Engineer: The binder covers a patch of helices and loops on a bacterial CHY-type domain-containing protein, where aromatic rings, a proline and a valine lie among polar and charged side chains.

The target sequence is MEKIWGKVVDDEGRCSHYHQENDIVALKCSGCEKYFSCYECHDELENHQFMATEKEDFPVLCGHCKTKLNFNDYSQGYCINCKAVFNPNCHRHWKIYFKS

The starting minibinder, 94 residues long, is SAKEFETHLNMLFAYVMAKEKKRMTEEGWKAQREFKREVEPIIKRFEKGELSIEELRREIEKVFEKFLKKYGLEKYLEYVKRDIREAMEKFLLN

Predicted complex (target, then binder):
Amino acid sequence: MEKIWGKVVDDEGRCSHYHQENDIVALKCSGCEKYFSCYECHDELENHQFMATEKEDFPVLCGHCKTKLNFNDYSQGYCINCKAVFNPNCHRHWKIYFKS
Amino acid sequence: SAKEFETHLNMLFAYVMAKEKKRMTEEGWKAQREFKREVEPIIKRFEKGELSIEELRREIEKVFEKFLKKYGLEKYLEYVKRDIREAMEKFLLN
């Protein structure tokens, strides 16, 4: 199964920065091609700032079932595979995570 | 942008519809499709400059209120109103 990097507190992607029940997505940095629980975790662990991923290049990982999602599927608000619901406010930093 | 705001509203709706079951159900996603159909023209009017920020907020709140009442989720209405104002600030006023 895909690994989620960061200061994680469980295996679904909740971290020291974001750990509400539905904070279960991880985001791919295009610079290092790893999924992180959030950009703050990435920037603390890596030697570069988080680099956005193209919307069609599977920028999101569902923390519950580990299915890789493109932006269109993610933006429905739930995982298309396991139906787990994503926090709609988990990342007000969409410009950090997703290329326009 | 208005597109980002619209995307957020759709995600917020899915969250509220699925909150108590902790997963999206068939009823929930059918409701979300109806919600999307009602929100889309409101966003287009805003993009055309036909609605002020306050008019947009009121129209979106009316749509949410209608659906929350239809599905017995009125207890989430104040949460939704607060989230909408925060989302407008983030996506439309920045």
């Amino acid at each position: 199964m895909e690994k989620i990097w960061g200061k994680v507190v469980d295996d679904e992607g909740r971290c020291s920065h974001y750990h509400q029940e539905n904070d279960i997505v991880a985001l791919k940095c295009s610079g290092c091609e790893k999924y992180f629980s959030c950009y703050e975790c990435h920037d603390e662990l890596e030697n570069h700032q988080f680099m956005a991923t193209e919307k069609e290049d599977f920028p999101v990982l569902c923390g519950h079932c580990k299915t890789k999602l493109n932006f269109n599927d993610y933006s429905q608000g739930y995982c298309i595979n396991c139906k787990a619901v994503f926090n709609p406010n988990c990342h007000r930093h969409w410009k950090i995570y997703f290329k326009s | 942008s208005a597109k980002e705001f619209e995307t957020h509203l759709n995600m917020l709706f899915a969250y509220v519809m699925a909150k108590e079951k902790k997963r999206m159900t068939e009823e929930g996603w059918k409701a979300q499709r109806e919600f999307k159909r009602e929100v889309e023209p409101i966003i287009k009017r805003f993009e055309k400059g036909e609605l002020s920020i306050e008019e947009l907020r009121r129209e979106i709140e009316k749509v949410f209120e209608k659906f929350l009442k239809k599905y017995g989720l009125e207890k989430y209405l104040e949460y939704v109103k607060r989230d909408i104002r925060e989302a407008m600030e983030k996506f439309l006023l920045n």

How do they meet?

Analyst: Binder helix 1 lies across target Trp94, Pro88 and Val85. The following loop reaches target Tyr78 and Lys83, helix 2 meets Gln76, and helix 4 faces Arg92. All structures here, and every gain, loss or lack of change, are computed estimates rather than measurements.

Engineer: What does H8Y+M11N+E86Q do?

Analyst: It is predicted to impair binding severely. In the parent sequence, binder His8 hydrogen-bonds to the target Pro88 backbone, Met11 nestles against target Tyr74, Ser75, Gly77 and Trp94, and Glu86 forms a salt bridge with target Arg92. The variant cannot be placed reliably, and this result alone cannot apportion the blame.

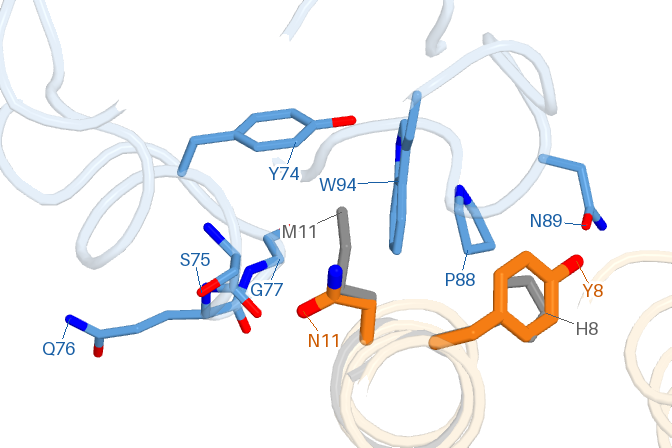
M11N and H8Y overlaid on the parent pose near target Tyr74, Pro88 and Trp94, with old side chains gray, new ones orange and target residues blue. Dashes in these pictures mark polar contacts in a single prediction; some don't hold up in repeat predictions, and the text doesn't count them.

Engineer: And H8R alone?

Analyst: The predicted effect is negative. With no dependable pose for the variant, I can only infer that a long, charged arginine fits against target Pro88 less well than the compact histidine ring.

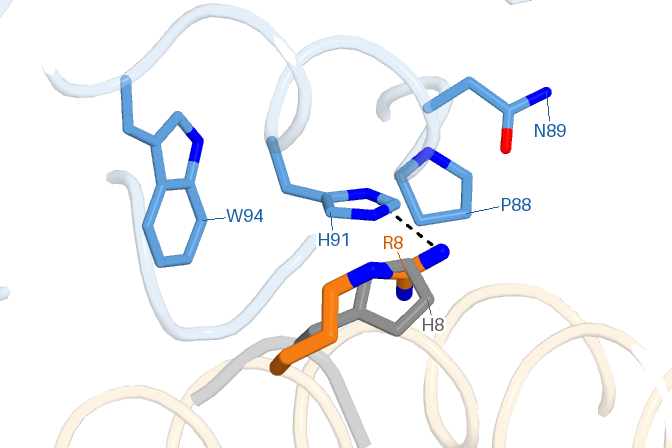
H8R beside target Pro88, Asn89, His91 and Trp94.

Engineer: What about R23W, in the loop?

Analyst: It is predicted to impair binding. Binder Arg23 rests against target Lys83, whereas the tryptophan variant's placement is uncertain. A bulky, rigid ring may be hard to accommodate there. The starting design remains the parent sequence.

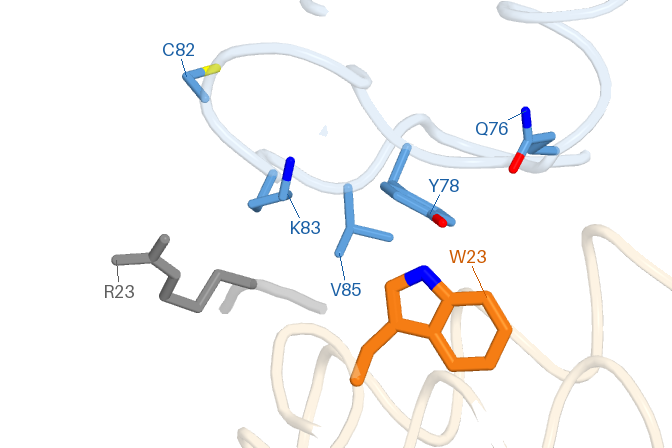
R23W overlaid on the parent pose near target Tyr78, Lys83 and Val85.

Engineer: How does K90D fare, on helix 4?

Analyst: This substitution is predicted to improve binding. Binder Lys90 lies against target Arg92 and hydrogen-bonds to its backbone, bringing like charges together. Asp90 instead forms a salt bridge with that arginine and a hydrogen bond to target His91. Charge complementarity probably explains the gain, and K90D enters the parent sequence.

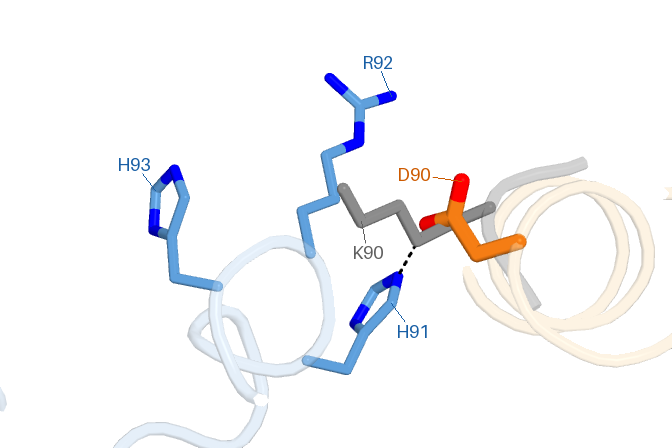
K90D with target His91, Arg92 and His93.

Engineer: What happens with M24I?

Analyst: Predicted binding is about the same. Like methionine, binder Ile24 leans on target Tyr78 and makes a backbone-to-backbone hydrogen bond with target Lys83, against which it also packs. Other contacts come and go, but either hydrophobic side chain seems to serve this loop. Met24 stays.

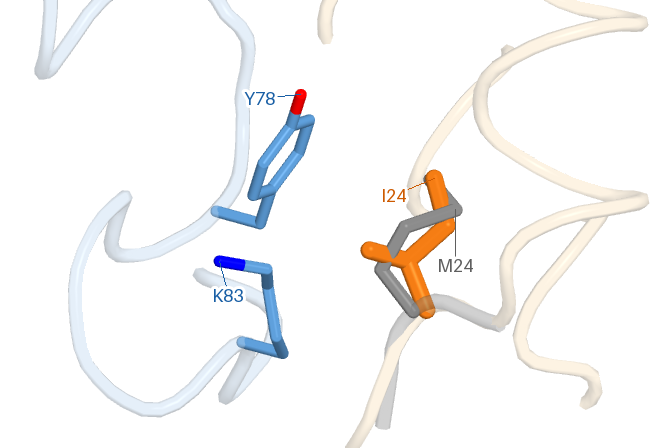
M24I next to target Tyr78 and Lys83.

Engineer: And H8Y by itself?

Analyst: The predicted effect is neutral. Both rings contact target Pro88 and His91. Binder Met11 gains contact with that proline, while binder Lys19 and Tyr79 lose polar links to target Glu21 and Asn89, respectively. The parent sequence keeps His8.

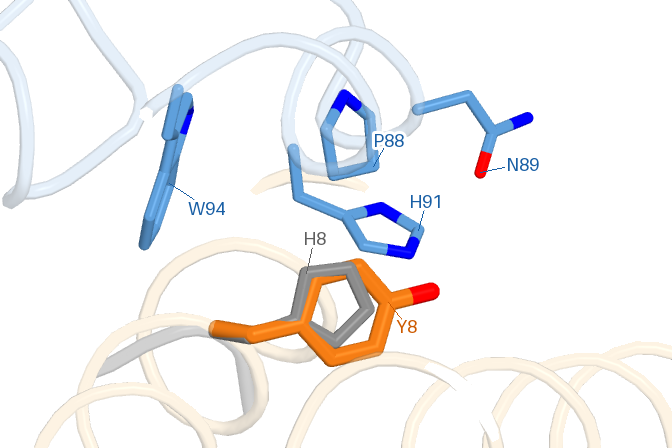
H8Y near target Pro88, Asn89, His91 and Trp94.

Engineer: What does E86D do?

Analyst: It leaves predicted binding essentially unchanged and is not kept. Binder Glu86 pairs with target Arg92, while the shorter aspartate finds no lasting partner. That bridge may be dispensable because binder Asp90 also engages the arginine.

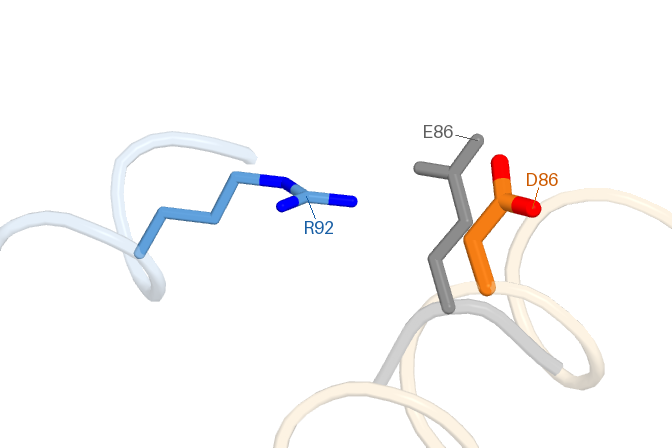
E86D with target Arg92.

Engineer: What about K22G, in the loop?

Analyst: The predicted effect is positive, and K22G joins the parent sequence. Binder Lys22 forms a salt bridge with target Glu21, whereas Gly22 only grazes target Ala84 and Val85. The contacts do not explain the gain, though glycine's backbone freedom might let the loop settle more comfortably.

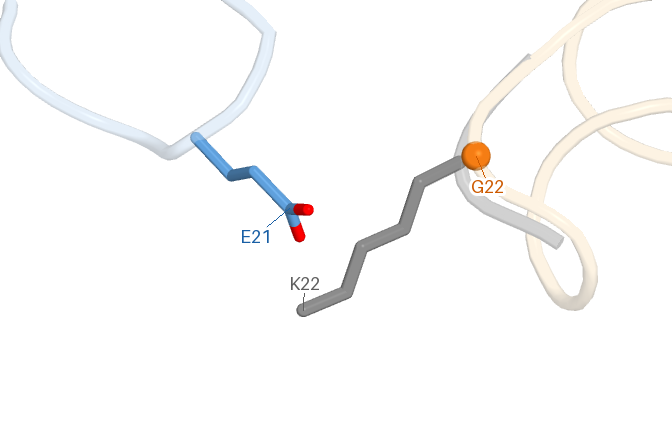
K22G with target Glu21.

Engineer: How does L12Y+E86N+F91L compare?

Analyst: There is little predicted change, so none is retained. Binder Tyr12 meets target Pro88 more fully than leucine does, but Asn86 gives up the bridge to target Arg92, and Leu91 keeps phenylalanine's contact with target His91 while losing Trp94. These and other shifts may offset one another.

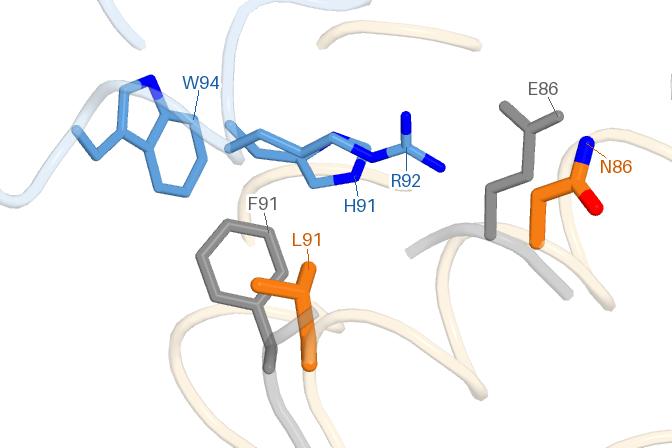
F91L and E86N near target His91, Arg92 and Trp94.

Engineer: And E4D+Q32H+D90E?

Analyst: That variant is predicted to impair binding. Either acid at binder position 4 merely brushes target Trp94. Binder His32 lacks glutamine's hydrogen bond to the target Gln76 backbone. Binder Glu90, though still acidic, loses both the hydrogen bond to target His91 and the bridge to Arg92. The losses at either position could contribute.

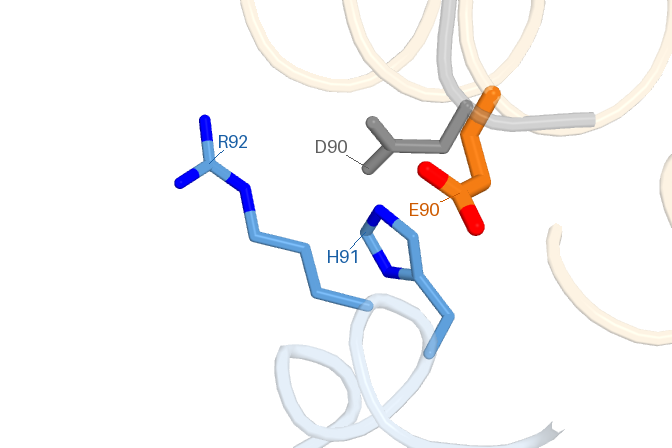
D90E beside target His91 and Arg92.

Engineer: What does H8Y do now that the parent sequence has Gly22?

Analyst: Again the predicted effect is neutral. Binder His8 here hydrogen-bonds to target His91. Tyrosine drops that bond but preserves the packing with target Pro88 and His91, and binder Met11 again reaches the proline. Ring packing may matter more than the bond. The parent sequence is unchanged.

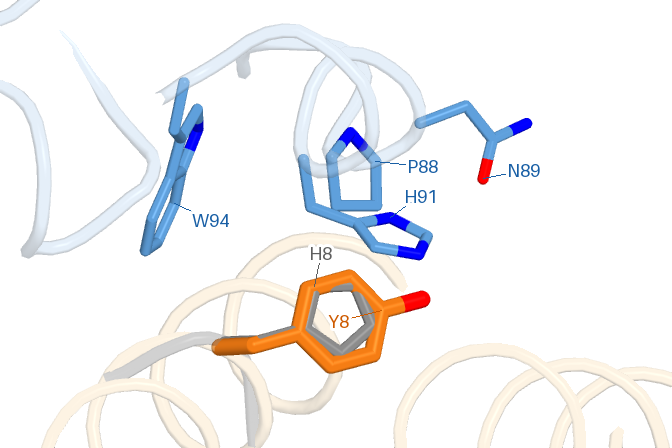
H8Y with target Pro88, Asn89, His91 and Trp94.

Engineer: What about M11N alone?

Analyst: The predicted effect is strongly negative, and no trustworthy pose emerges. Binder Met11 spans the target surface from Tyr74 to Trp94, which a short, polar asparagine probably cannot cover. This substitution could account for much of the loss with H8Y+M11N+E86Q.

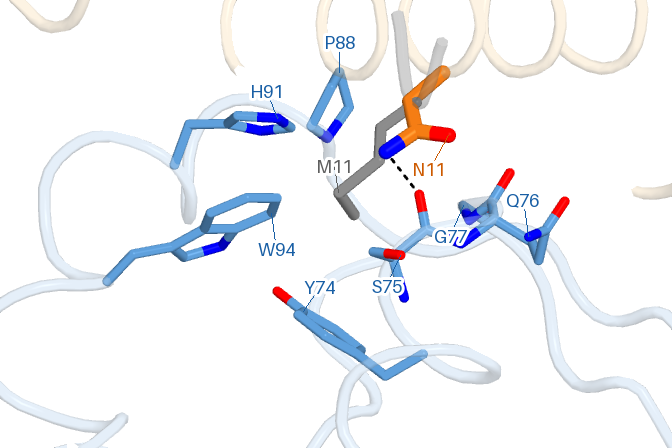
M11N among target Tyr74, Ser75, Gly77 and Trp94.

Engineer: And M24D?

Analyst: It is predicted to impair binding greatly. Binder Met24 sits against target Tyr78, but the variant's contacts cannot be assigned with confidence. Since isoleucine is tolerated, the likely problem is replacing a hydrophobic group beside that ring with a charge that prefers water.

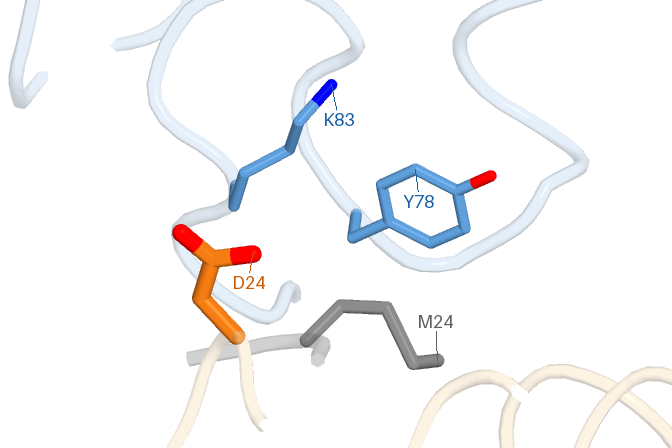
M24D near target Tyr78 and Lys83.

Engineer: How does Q32H do on its own?

Analyst: Its predicted effect is negative. Binder His32 still touches target Gln76 but loses the hydrogen bond to its backbone, suggesting that glutamine's flexible amide has the more suitable geometry. This may explain at least part of the E4D+Q32H+D90E result.

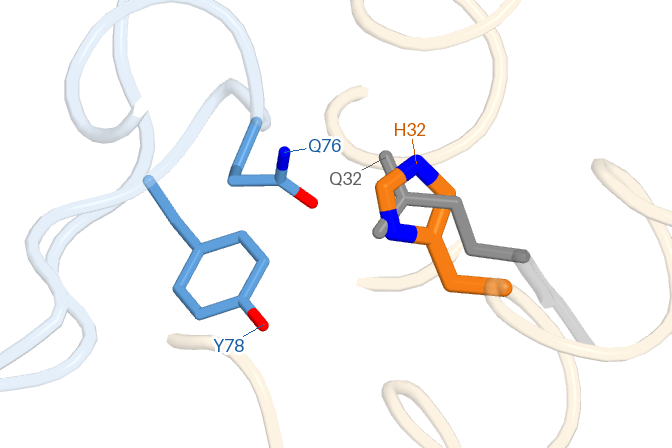
Q32H beside target Gln76 and Tyr78.

Engineer: What happens with T7N?

Analyst: It is predicted to impair binding. Binder Thr7 contacts both target Phe71 and Trp94, while asparagine retains only the tryptophan. Threonine's methyl group plausibly suits these aromatic rings better than an amide does, and Thr7 stays.

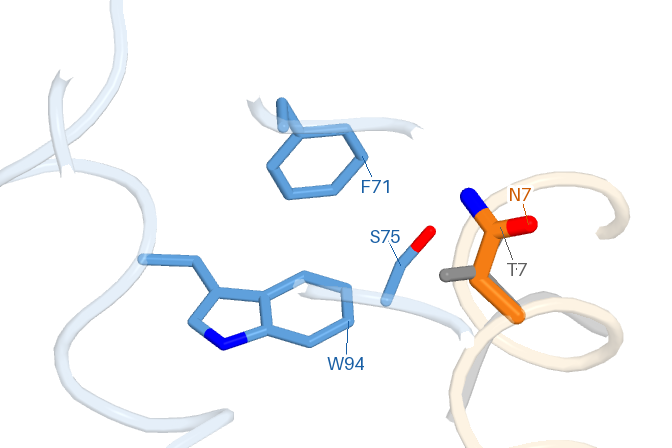
T7N with target Phe71, Ser75 and Trp94.

Engineer: And H8Y+D83E+F91H?

Analyst: Together they are predicted to improve binding, and all are carried forward. Binder Tyr8 keeps the packing with target Pro88 and His91 without histidine's hydrogen bond, and either acid at binder position 83 hardly reaches target Asn89. Replacing binder Phe91 with histidine preserves contact with target Trp94 and adds a hydrogen bond to target His91, which binder Asp90 stops making. Binder Met11 gains target Pro88, and Lys19 loses its bridge to target Glu21. H8Y alone is neutral, which points to the other substitutions or the combination, but neither D83E nor F91H is isolated.

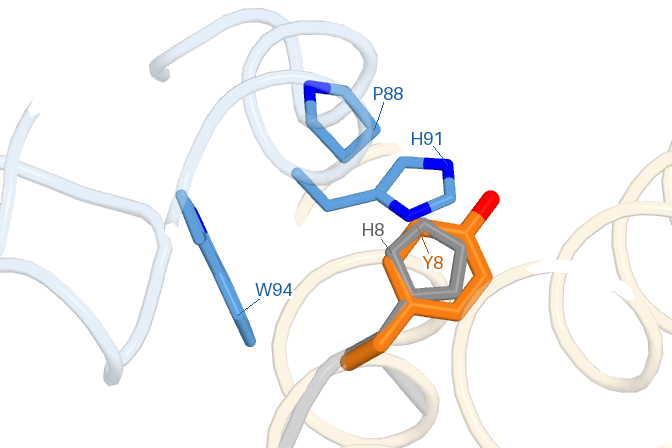
H8Y near target Pro88, His91 and Trp94.

Engineer: Which design ranks highest overall?

Analyst: The one carrying H8Y+K22G+D83E+K90D+F91H, which is predicted to bind far better than the start and has a confidently modelled interface.

Its sequence is SAKEFETYLNMLFAYVMAKEKGRMTEEGWKAQREFKREVEPIIKRFEKGELSIEELRREIEKVFEKFLKKYGLEKYLEYVKREIREAMEDHLLN

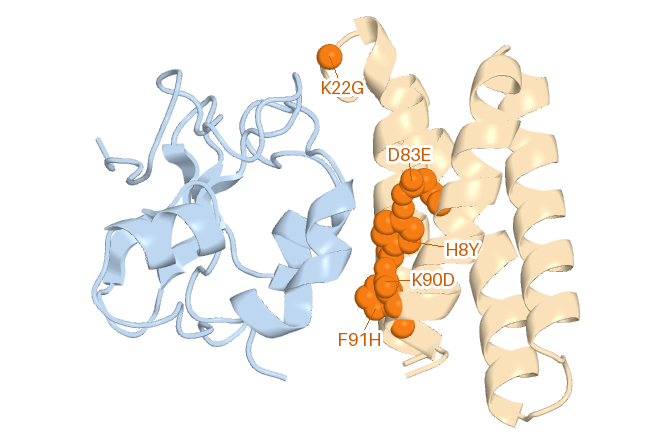
The whole final complex, with the target pale blue, the binder pale orange and side chains that differ from the start as orange spheres.

Engineer: What does this target want from a binder?

Analyst: Above all, the predictions favor hydrophobic side chains at binder positions 11 and 24: methionine against target Tyr74 and Trp94, and methionine or isoleucine against target Tyr78. They also favor binder Thr7 beside target Phe71, a histidine or tyrosine ring at position 8 over target Pro88, and Gln32 bonded to the target Gln76 backbone. Near target Arg92, aspartate is preferred to lysine at binder position 90, while position 86 is more forgiving. Glycine suits binder position 22, and histidine at binder position 91 has support only in combination.

The predictions argue most strongly against asparagine at binder position 11 and aspartate at 24, and also against asparagine at 7, arginine at 8, tryptophan at 23 and histidine at 32.